A tyrosine ends the chain of the target, a Pseudomonas protein containing an antitoxin Xre/MbcA/ParS-like toxin-binding domain. It lay at one edge of the site covered by a 124-residue nanobody, a surface of helices and loops with both hydrophobic and charged side chains.

Target sequence: MGSPLQPGLWSIGPNLSPTAECLSRQYQAYLERRDLILIKATNVFGSSDLVAEWFIKPARGLDYRPPCSVIMDNHDYKLVYEYLDRIEYGVY

Starting nanobody: EVQLLESGGGEVQPGGSLRLSCAASGFTGKILKMSWYRQAPGKQREWVSTINVFGETRYAESVKGRFTISRDNAKNTLYLQMSSLRAEDTAVYYCATLNLVPSSDGTFSLELYWGQGTLVTVKP

Here is the predicted structure of the unmutated complex.
């Protein structure tokens, strides 16, 4: 359903709100990828504020794409996971 | 400008101990991990040890049990306590940091910074 309307009264309108898209299998799969990446990133960066900032900003190592965009593709999400693994375990 | 300055190197007898320090200053971005590397004469630089933002440590097999990495977050200083030193530990020891760095255009990059090195000599 859409946003809550007036206090104490629910709106009577068509059930064509964006809520159905939010419950879709595709959107839920995206949320699962996002949650995995955010948990991993927090364990690597140590700061949820830094992770939130990093997640939406272009990353040079992801071909200048923001992580939130890269993980929209089920194949490409592994690139973000590997990016974080290289930070955690990489030797130079 | 990021600066890493190692100190504490010197000459030591086999079985001896040394403590190396690396003072980090001039930060750009967030330090994600700090490491020690070493380079013996005529050899490639090799990884020695790493400490991450949670204080979790990792060691090369050749130094495990003899070396201890640590850091002082308040002073942004990295340490390497070396004990049971052997002739094969003779090398220039380098401090390194891996940083997540924002640029002016809003892009994040991973930047690796190196110190100048400090010489450790274990006499025969």
């Amino acid at each position: 359903m859409g946003s809550p309307l007036q206090p104490g009264l629910w709106s009577i309108g068509p059930n064509l709100s964006p809520t159905a898209e939010c419950l879709s299998r595709q959107y839920q799969a995206y949320l699962e990828r996002r949650d995995l990446i955010l948990i991993k990133a927090t364990n690597v960066f140590g700061s949820s504020d830094l992770v939130a900032e990093w997640f939406i900003k272009p990353a040079r190592g992801l071909d200048y794409r923001p992580p939130c965009s890269v993980i929209m593709d089920n194949h490409d999400y592994k690139l973000v996971y590997e990016y974080l693994d290289r930070i955690e375990y990489g030797v130079y | 400008e990021v600066q890493l300055l190692e100190s504490g190197g010197g000459e030591v007898q086999p079985g001896g101990s040394l403590r190396l320090s690396c003072a980090a200053s001039g930060f750009t971005g967030k330090i994600l991990k700090m490491s020690w590397y070493r380079q013996a004469p005529g050899k490639q630089r090799e990884w020695v040890s790493t400490i991450n933002v949670f204080g979790e440590t990792r060691y090369a097999e050749s130094v495990k049990g003899r070396f201890t990495i640590s850091r002082d977050n308040a002073k942004n200083t990295l340490y390497l306590q070396m004990s049971s030193l052997r002739a094969e530990d003779t090398a220039v020891y380098y401090c390194a940091t891996l940083n997540l760095v924002p640029s002016s255009d809003g892009t994040f990059s991973l930047e690796l910074y190196w110190g100048q090195g400090t010489l450790v000599t274990v006499k025969p």

All structures were computed, and each change in binding reflects how a structure prediction model rated the variant's interface, not a measurement. Residues are numbered sequentially along each chain, not by an antibody scheme. Each step altered the incumbent, the best nanobody up to that point.

## Step 1: Positions 54 and 56

Changing phenylalanine 54 to arginine and glutamate 56 to arginine, both in CDR2, made predicted binding much stronger. Glu56 had sat near the target's like-charged Glu88, whereas Arg56 formed a salt bridge with it. Arg54 kept the packing against target Asn43 and Gly46 and added a hydrogen bond to Asn43. The binder's Asn52 and Arg58 also gained hydrogen bonds to Glu88. Relief of charge repulsion probably helped, although this step did not separate the substitutions. Both were carried forward.

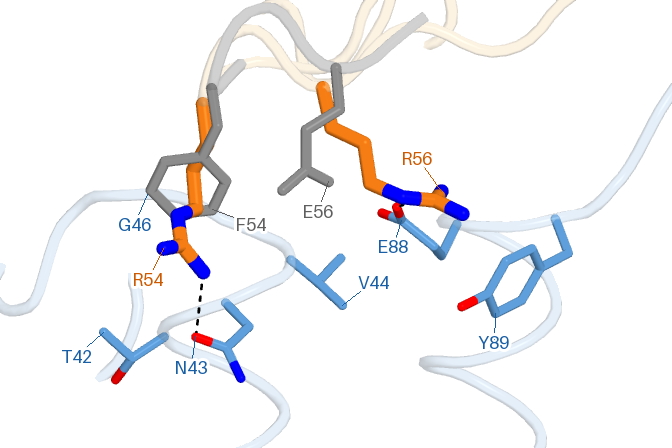
Phenylalanine 54 and glutamate 56 to arginine, with old side chains gray, new ones orange, and target residues, including Asn43 and Glu88, blue. Throughout, dashed lines are the polar contacts of just the one model drawn; the discussion ignores those that don't recur across predictions.

## Step 2: Position 110

With leucine 110 changed to tryptophan in CDR3, the nanobody was predicted to bind much more weakly. Leucine had rested against target Tyr83 and Ile87. Tryptophan touched only Ile87, while the binder's Leu32 and Leu98 lost hold of that residue, suggesting that the large ring crowded its neighbors.

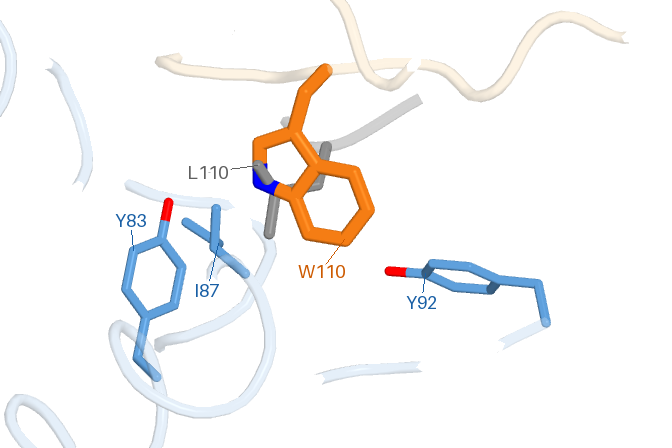
Leucine 110 to tryptophan, beside target Tyr83, Ile87 and Tyr92.

## Step 3: Position 33

The CDR1 substitution of lysine 33 to glycine greatly weakened predicted binding. Lysine had donated hydrogen bonds to the target backbone at Ile87 and Gly90, where a helix ends and exposed carbonyls suit a positive charge. Glycine has no side chain to offer, and the variant could not be placed reliably on the target.

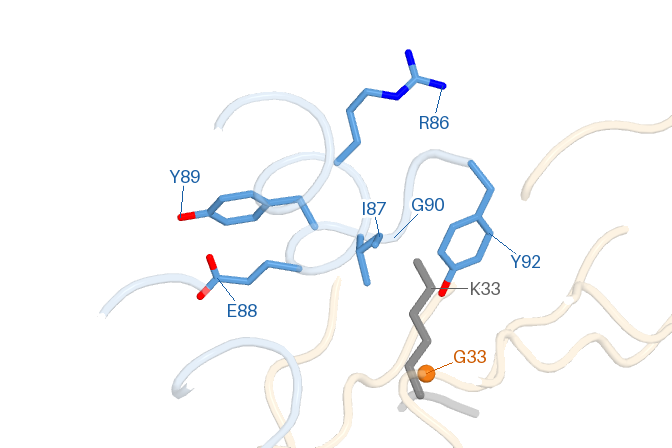
Lysine 33 to glycine, near target Ile87, Glu88 and Gly90.

## Step 4: Position 33

Changing lysine 33 to arginine also left predicted binding far weaker. The charge was preserved, yet no dependable binding arrangement emerged. The target backbone at Ile87 and Gly90 may accommodate lysine's compact ammonium group better than a broad, flat guanidinium.

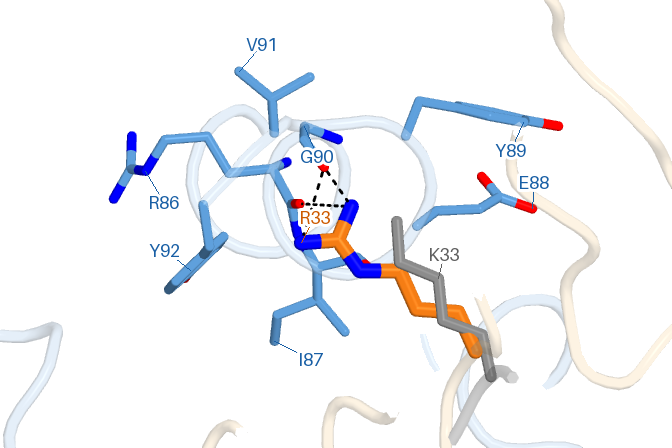
Lysine 33 to arginine, near target residues Arg86 through Tyr92.

## Step 5: Position 107

Threonine 107 to valine, in CDR3, left predicted binding essentially unchanged. Both side chains lay against target Pro58, Ala59, Arg60 and Tyr64, so their shared branched shape seemed to matter more than the hydroxyl. The incumbent kept threonine.

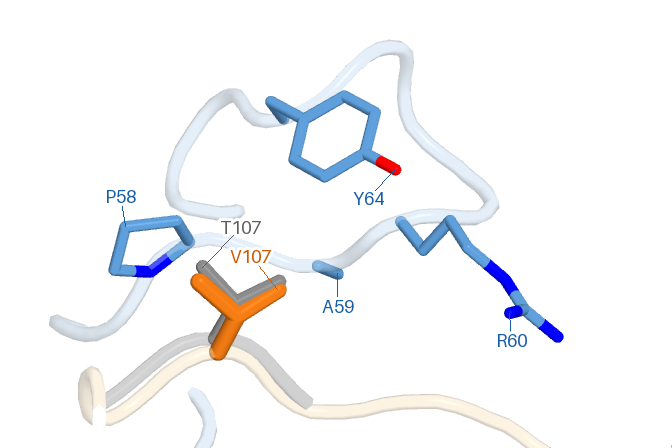
Threonine 107 to valine, beside target Pro58, Ala59, Arg60 and Tyr64.

## Step 6: Position 32

When CDR1 leucine 32 was changed to phenylalanine, predicted binding became much weaker. The ring still touched target Phe45 and Ile87, but the binder's Leu98 lost Ile87, and its Thr107 lost target Ala59 and Arg60. The extra bulk may have disturbed how the surrounding residues seated.

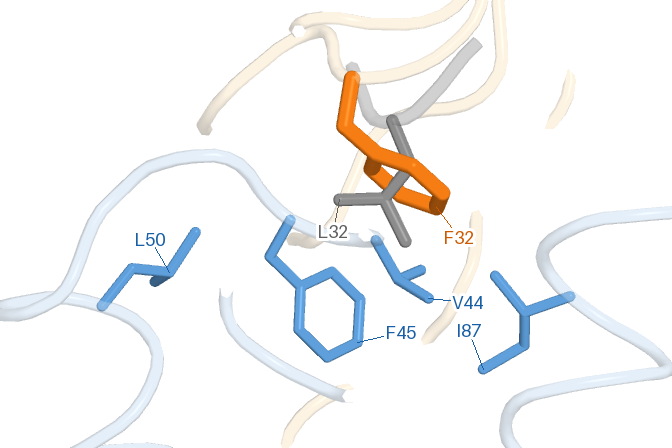
Leucine 32 to phenylalanine, beside target Phe45 and Ile87.

## Step 7: Position 54

Changing arginine 54 to glycine gave weaker predicted binding. The hydrogen bond to target Asn43 disappeared, along with the packing against Asn43 and Gly46. This suggested that the arginine side chain contributed, although glycine's flexibility could also have cost something.

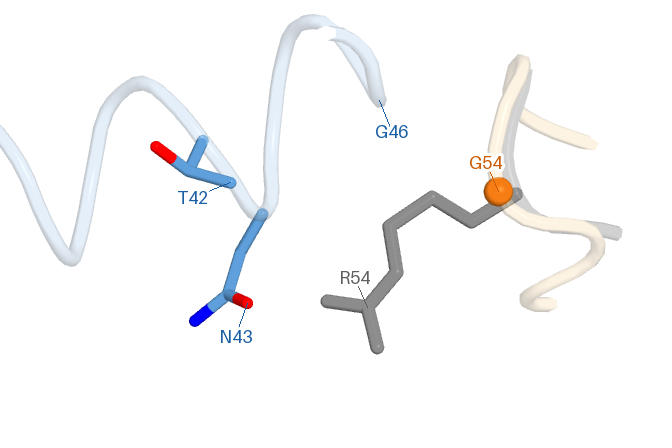
Arginine 54 to glycine, near target Thr42, Asn43 and Gly46.

## Step 8: Position 108

A variant with CDR3 phenylalanine 108 changed to histidine was predicted to bind more weakly. Histidine retained the backbone hydrogen bonds to target Pro58 and Arg60 and the packing against Glu53 and Lys57, but no longer touched target Trp54. A smaller, more polar ring probably suited that aromatic surface less well.

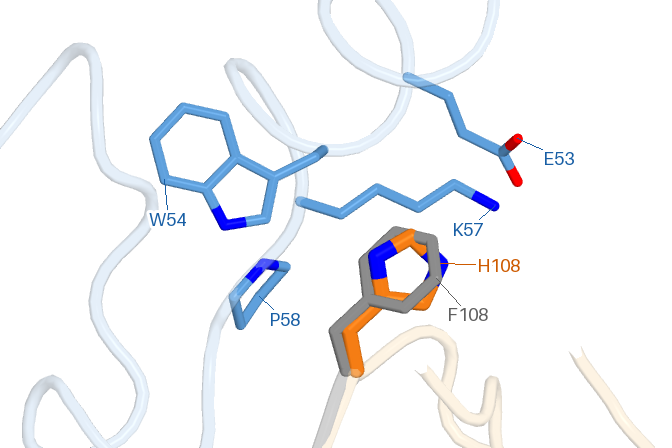
Phenylalanine 108 to histidine, beside target Glu53, Trp54 and Lys57.

## Step 9: Positions 32 and 108

Together, leucine 32 to isoleucine and phenylalanine 108 to glutamate made predicted binding much weaker. Ile32 kept target Phe45 but lost Ile87. Glu108 formed a salt bridge with target Lys57, yet gave up Trp54 and brought its negative charge close to Glu53. Either substitution, or both, could have been responsible.

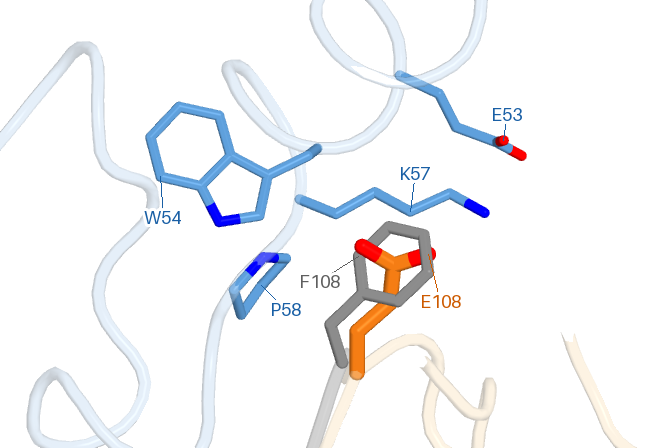
Phenylalanine 108 to glutamate, beside target Glu53, Trp54 and Lys57.

## Step 10: Positions 56 and 106

Arginine 56 to asparagine, combined with glycine 106 to methionine in CDR3, weakened predicted binding. The salt bridge to target Glu88 vanished, and Asn56 found no lasting partner. Residue 106 only grazed target Lys57 and Pro58, before and after. Losing the charge was a plausible cause, but so was replacing a flexible loop glycine.

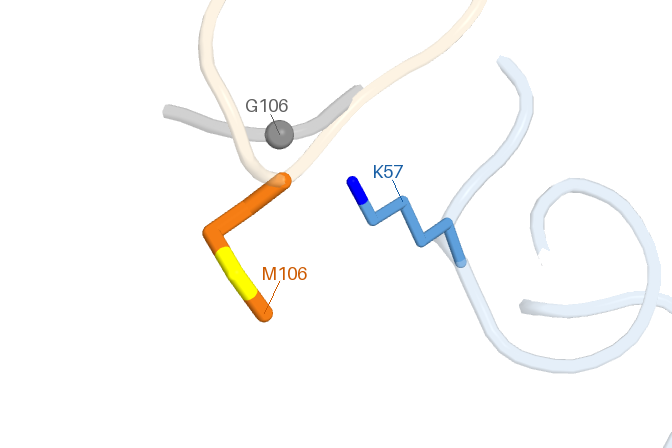
Glycine 106 to methionine, near target Lys57.

## Step 11: Position 98

After CDR3 leucine 98 was changed to tyrosine, predicted binding was far weaker. Leucine had leaned on target Ile87, whereas the variant's placement was too uncertain to assign contacts. Tyrosine may have been too large for the space.

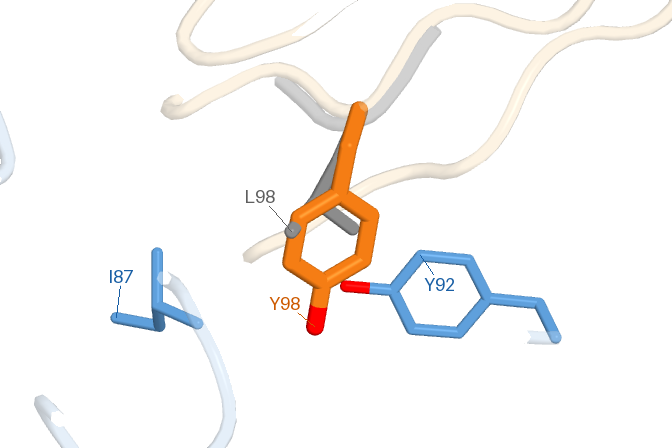
Leucine 98 to tyrosine, near target Ile87 and Tyr92.

## Step 12: Position 100

Shortening CDR3 leucine 100 to alanine made little difference to predicted binding. Alanine kept target Leu50 but lost Phe45 and Trp54, while the binder's Phe108 reached Phe45, perhaps compensating. Binder Thr107 also lost target Ala59 and Arg60, as in steps 6 to 10, so that loss alone was unlikely to explain those outcomes. The incumbent kept leucine.

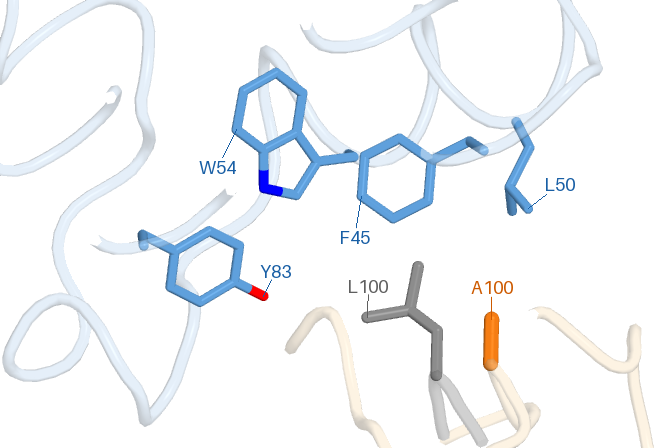
Leucine 100 to alanine, among target Phe45, Leu50, Trp54 and Tyr83.

## Step 13: Position 108

With phenylalanine 108 changed to valine, the nanobody was predicted to bind much more weakly. Valine preserved the backbone hydrogen bonds and touched target Lys57 and Ala59, but fell short of Glu53 and Trp54. Hydrophobicity without the ring's reach appeared insufficient.

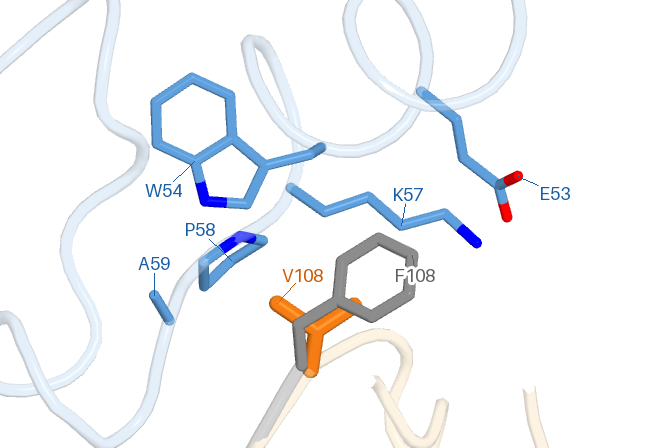
Phenylalanine 108 to valine, near target Glu53, Trp54, Lys57 and Ala59.

## Step 14: Position 106

Glycine 106 to arginine weakened predicted binding. Both residues merely brushed target Lys57 and Pro58, so their contacts did not explain the result. The loop may favor a backbone shape that glycine adopts more easily.

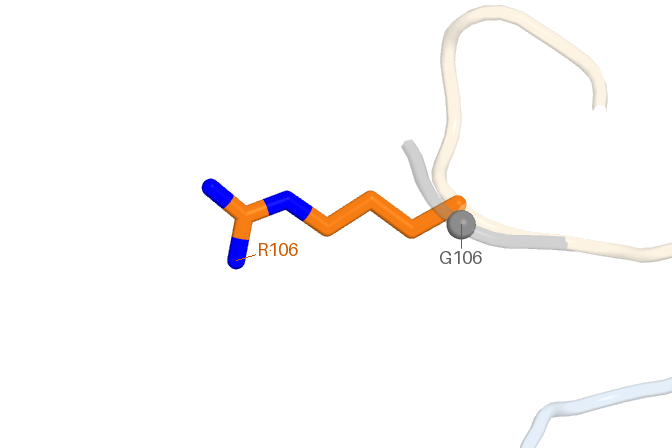
Glycine 106 to arginine, with no target residue close enough to be drawn.

## Step 15: Positions 58 and 110

Pairing arginine 58 to histidine in CDR2 with leucine 110 to phenylalanine produced much weaker predicted binding. His58 stayed against target Tyr89 but lost the hydrogen bond to the Glu88 backbone. Phe110 kept target Tyr83 and Ile87 and added Phe45, while the binder's Leu32 lost Ile87. This resembled the suspected crowding in step 2, although neither substitution was tested alone.

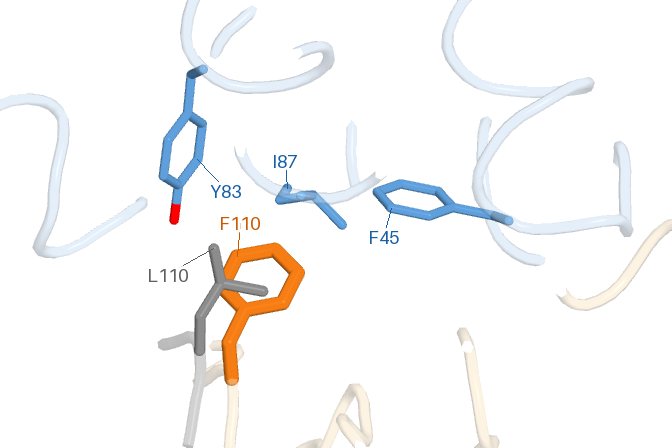
Leucine 110 to phenylalanine, beside target Phe45, Tyr83 and Ile87.

## Step 16: Position 110

Changing leucine 110 to aspartate yielded a nanobody predicted to bind more tightly. Aspartate gave up target Ile87 but stayed against Tyr83 and formed a hydrogen bond with it. Elsewhere, the binder's Lys33 gained a hydrogen bond to the backbone of target Glu88, while its Arg56 lost the salt bridge to that residue. A short carboxylate probably suited the tyrosine hydroxyl without crowding the neighbors. This variant became the incumbent.

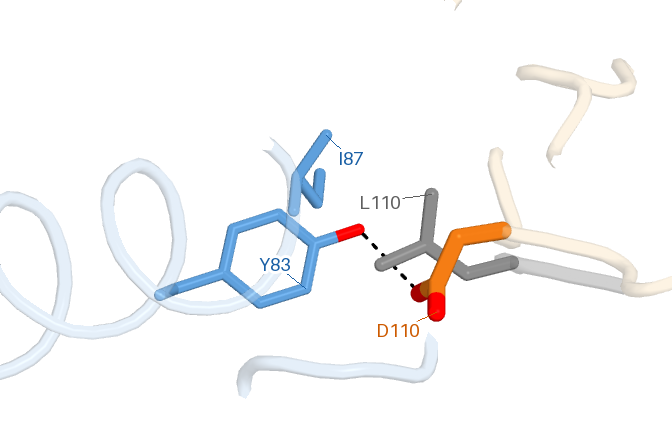
Leucine 110 to aspartate, beside target Tyr83 and Ile87.

## The final design

The best design combined phenylalanine 54 to arginine, glutamate 56 to arginine and leucine 110 to aspartate. It was predicted to bind much more tightly than the starting nanobody, with a confidently modelled interface.

Final sequence: EVQLLESGGGEVQPGGSLRLSCAASGFTGKILKMSWYRQAPGKQREWVSTINVRGRTRYAESVKGRFTISRDNAKNTLYLQMSSLRAEDTAVYYCATLNLVPSSDGTFSDELYWGQGTLVTVKP

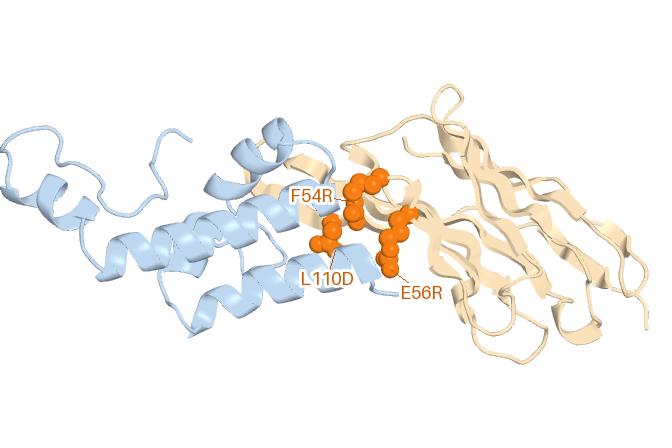
The final complex, with the target pale blue, the binder pale orange and the substituted side chains as orange spheres.

Against this target, the predictions favored a binder with lysine at 33 to meet the target backbone around Ile87 and Gly90, leucines at 32 and 98 against target Ile87, and phenylalanine at 108 reaching target Trp54. At 110, they preferred a short hydrogen-bond acceptor facing target Tyr83. They also favored glycine at 106 and the arginine pair at 54 and 56 near target Asn43 and Glu88, although the salt bridge itself appeared dispensable. Positions 100 and 107 tolerated alanine and valine, respectively.

The predictions argued against aromatic bulk at binder positions 32, 98 and 110, smaller side chains at 108, and even a conservative replacement of Lys33. A negative charge facing target Glu88 was probably also best avoided.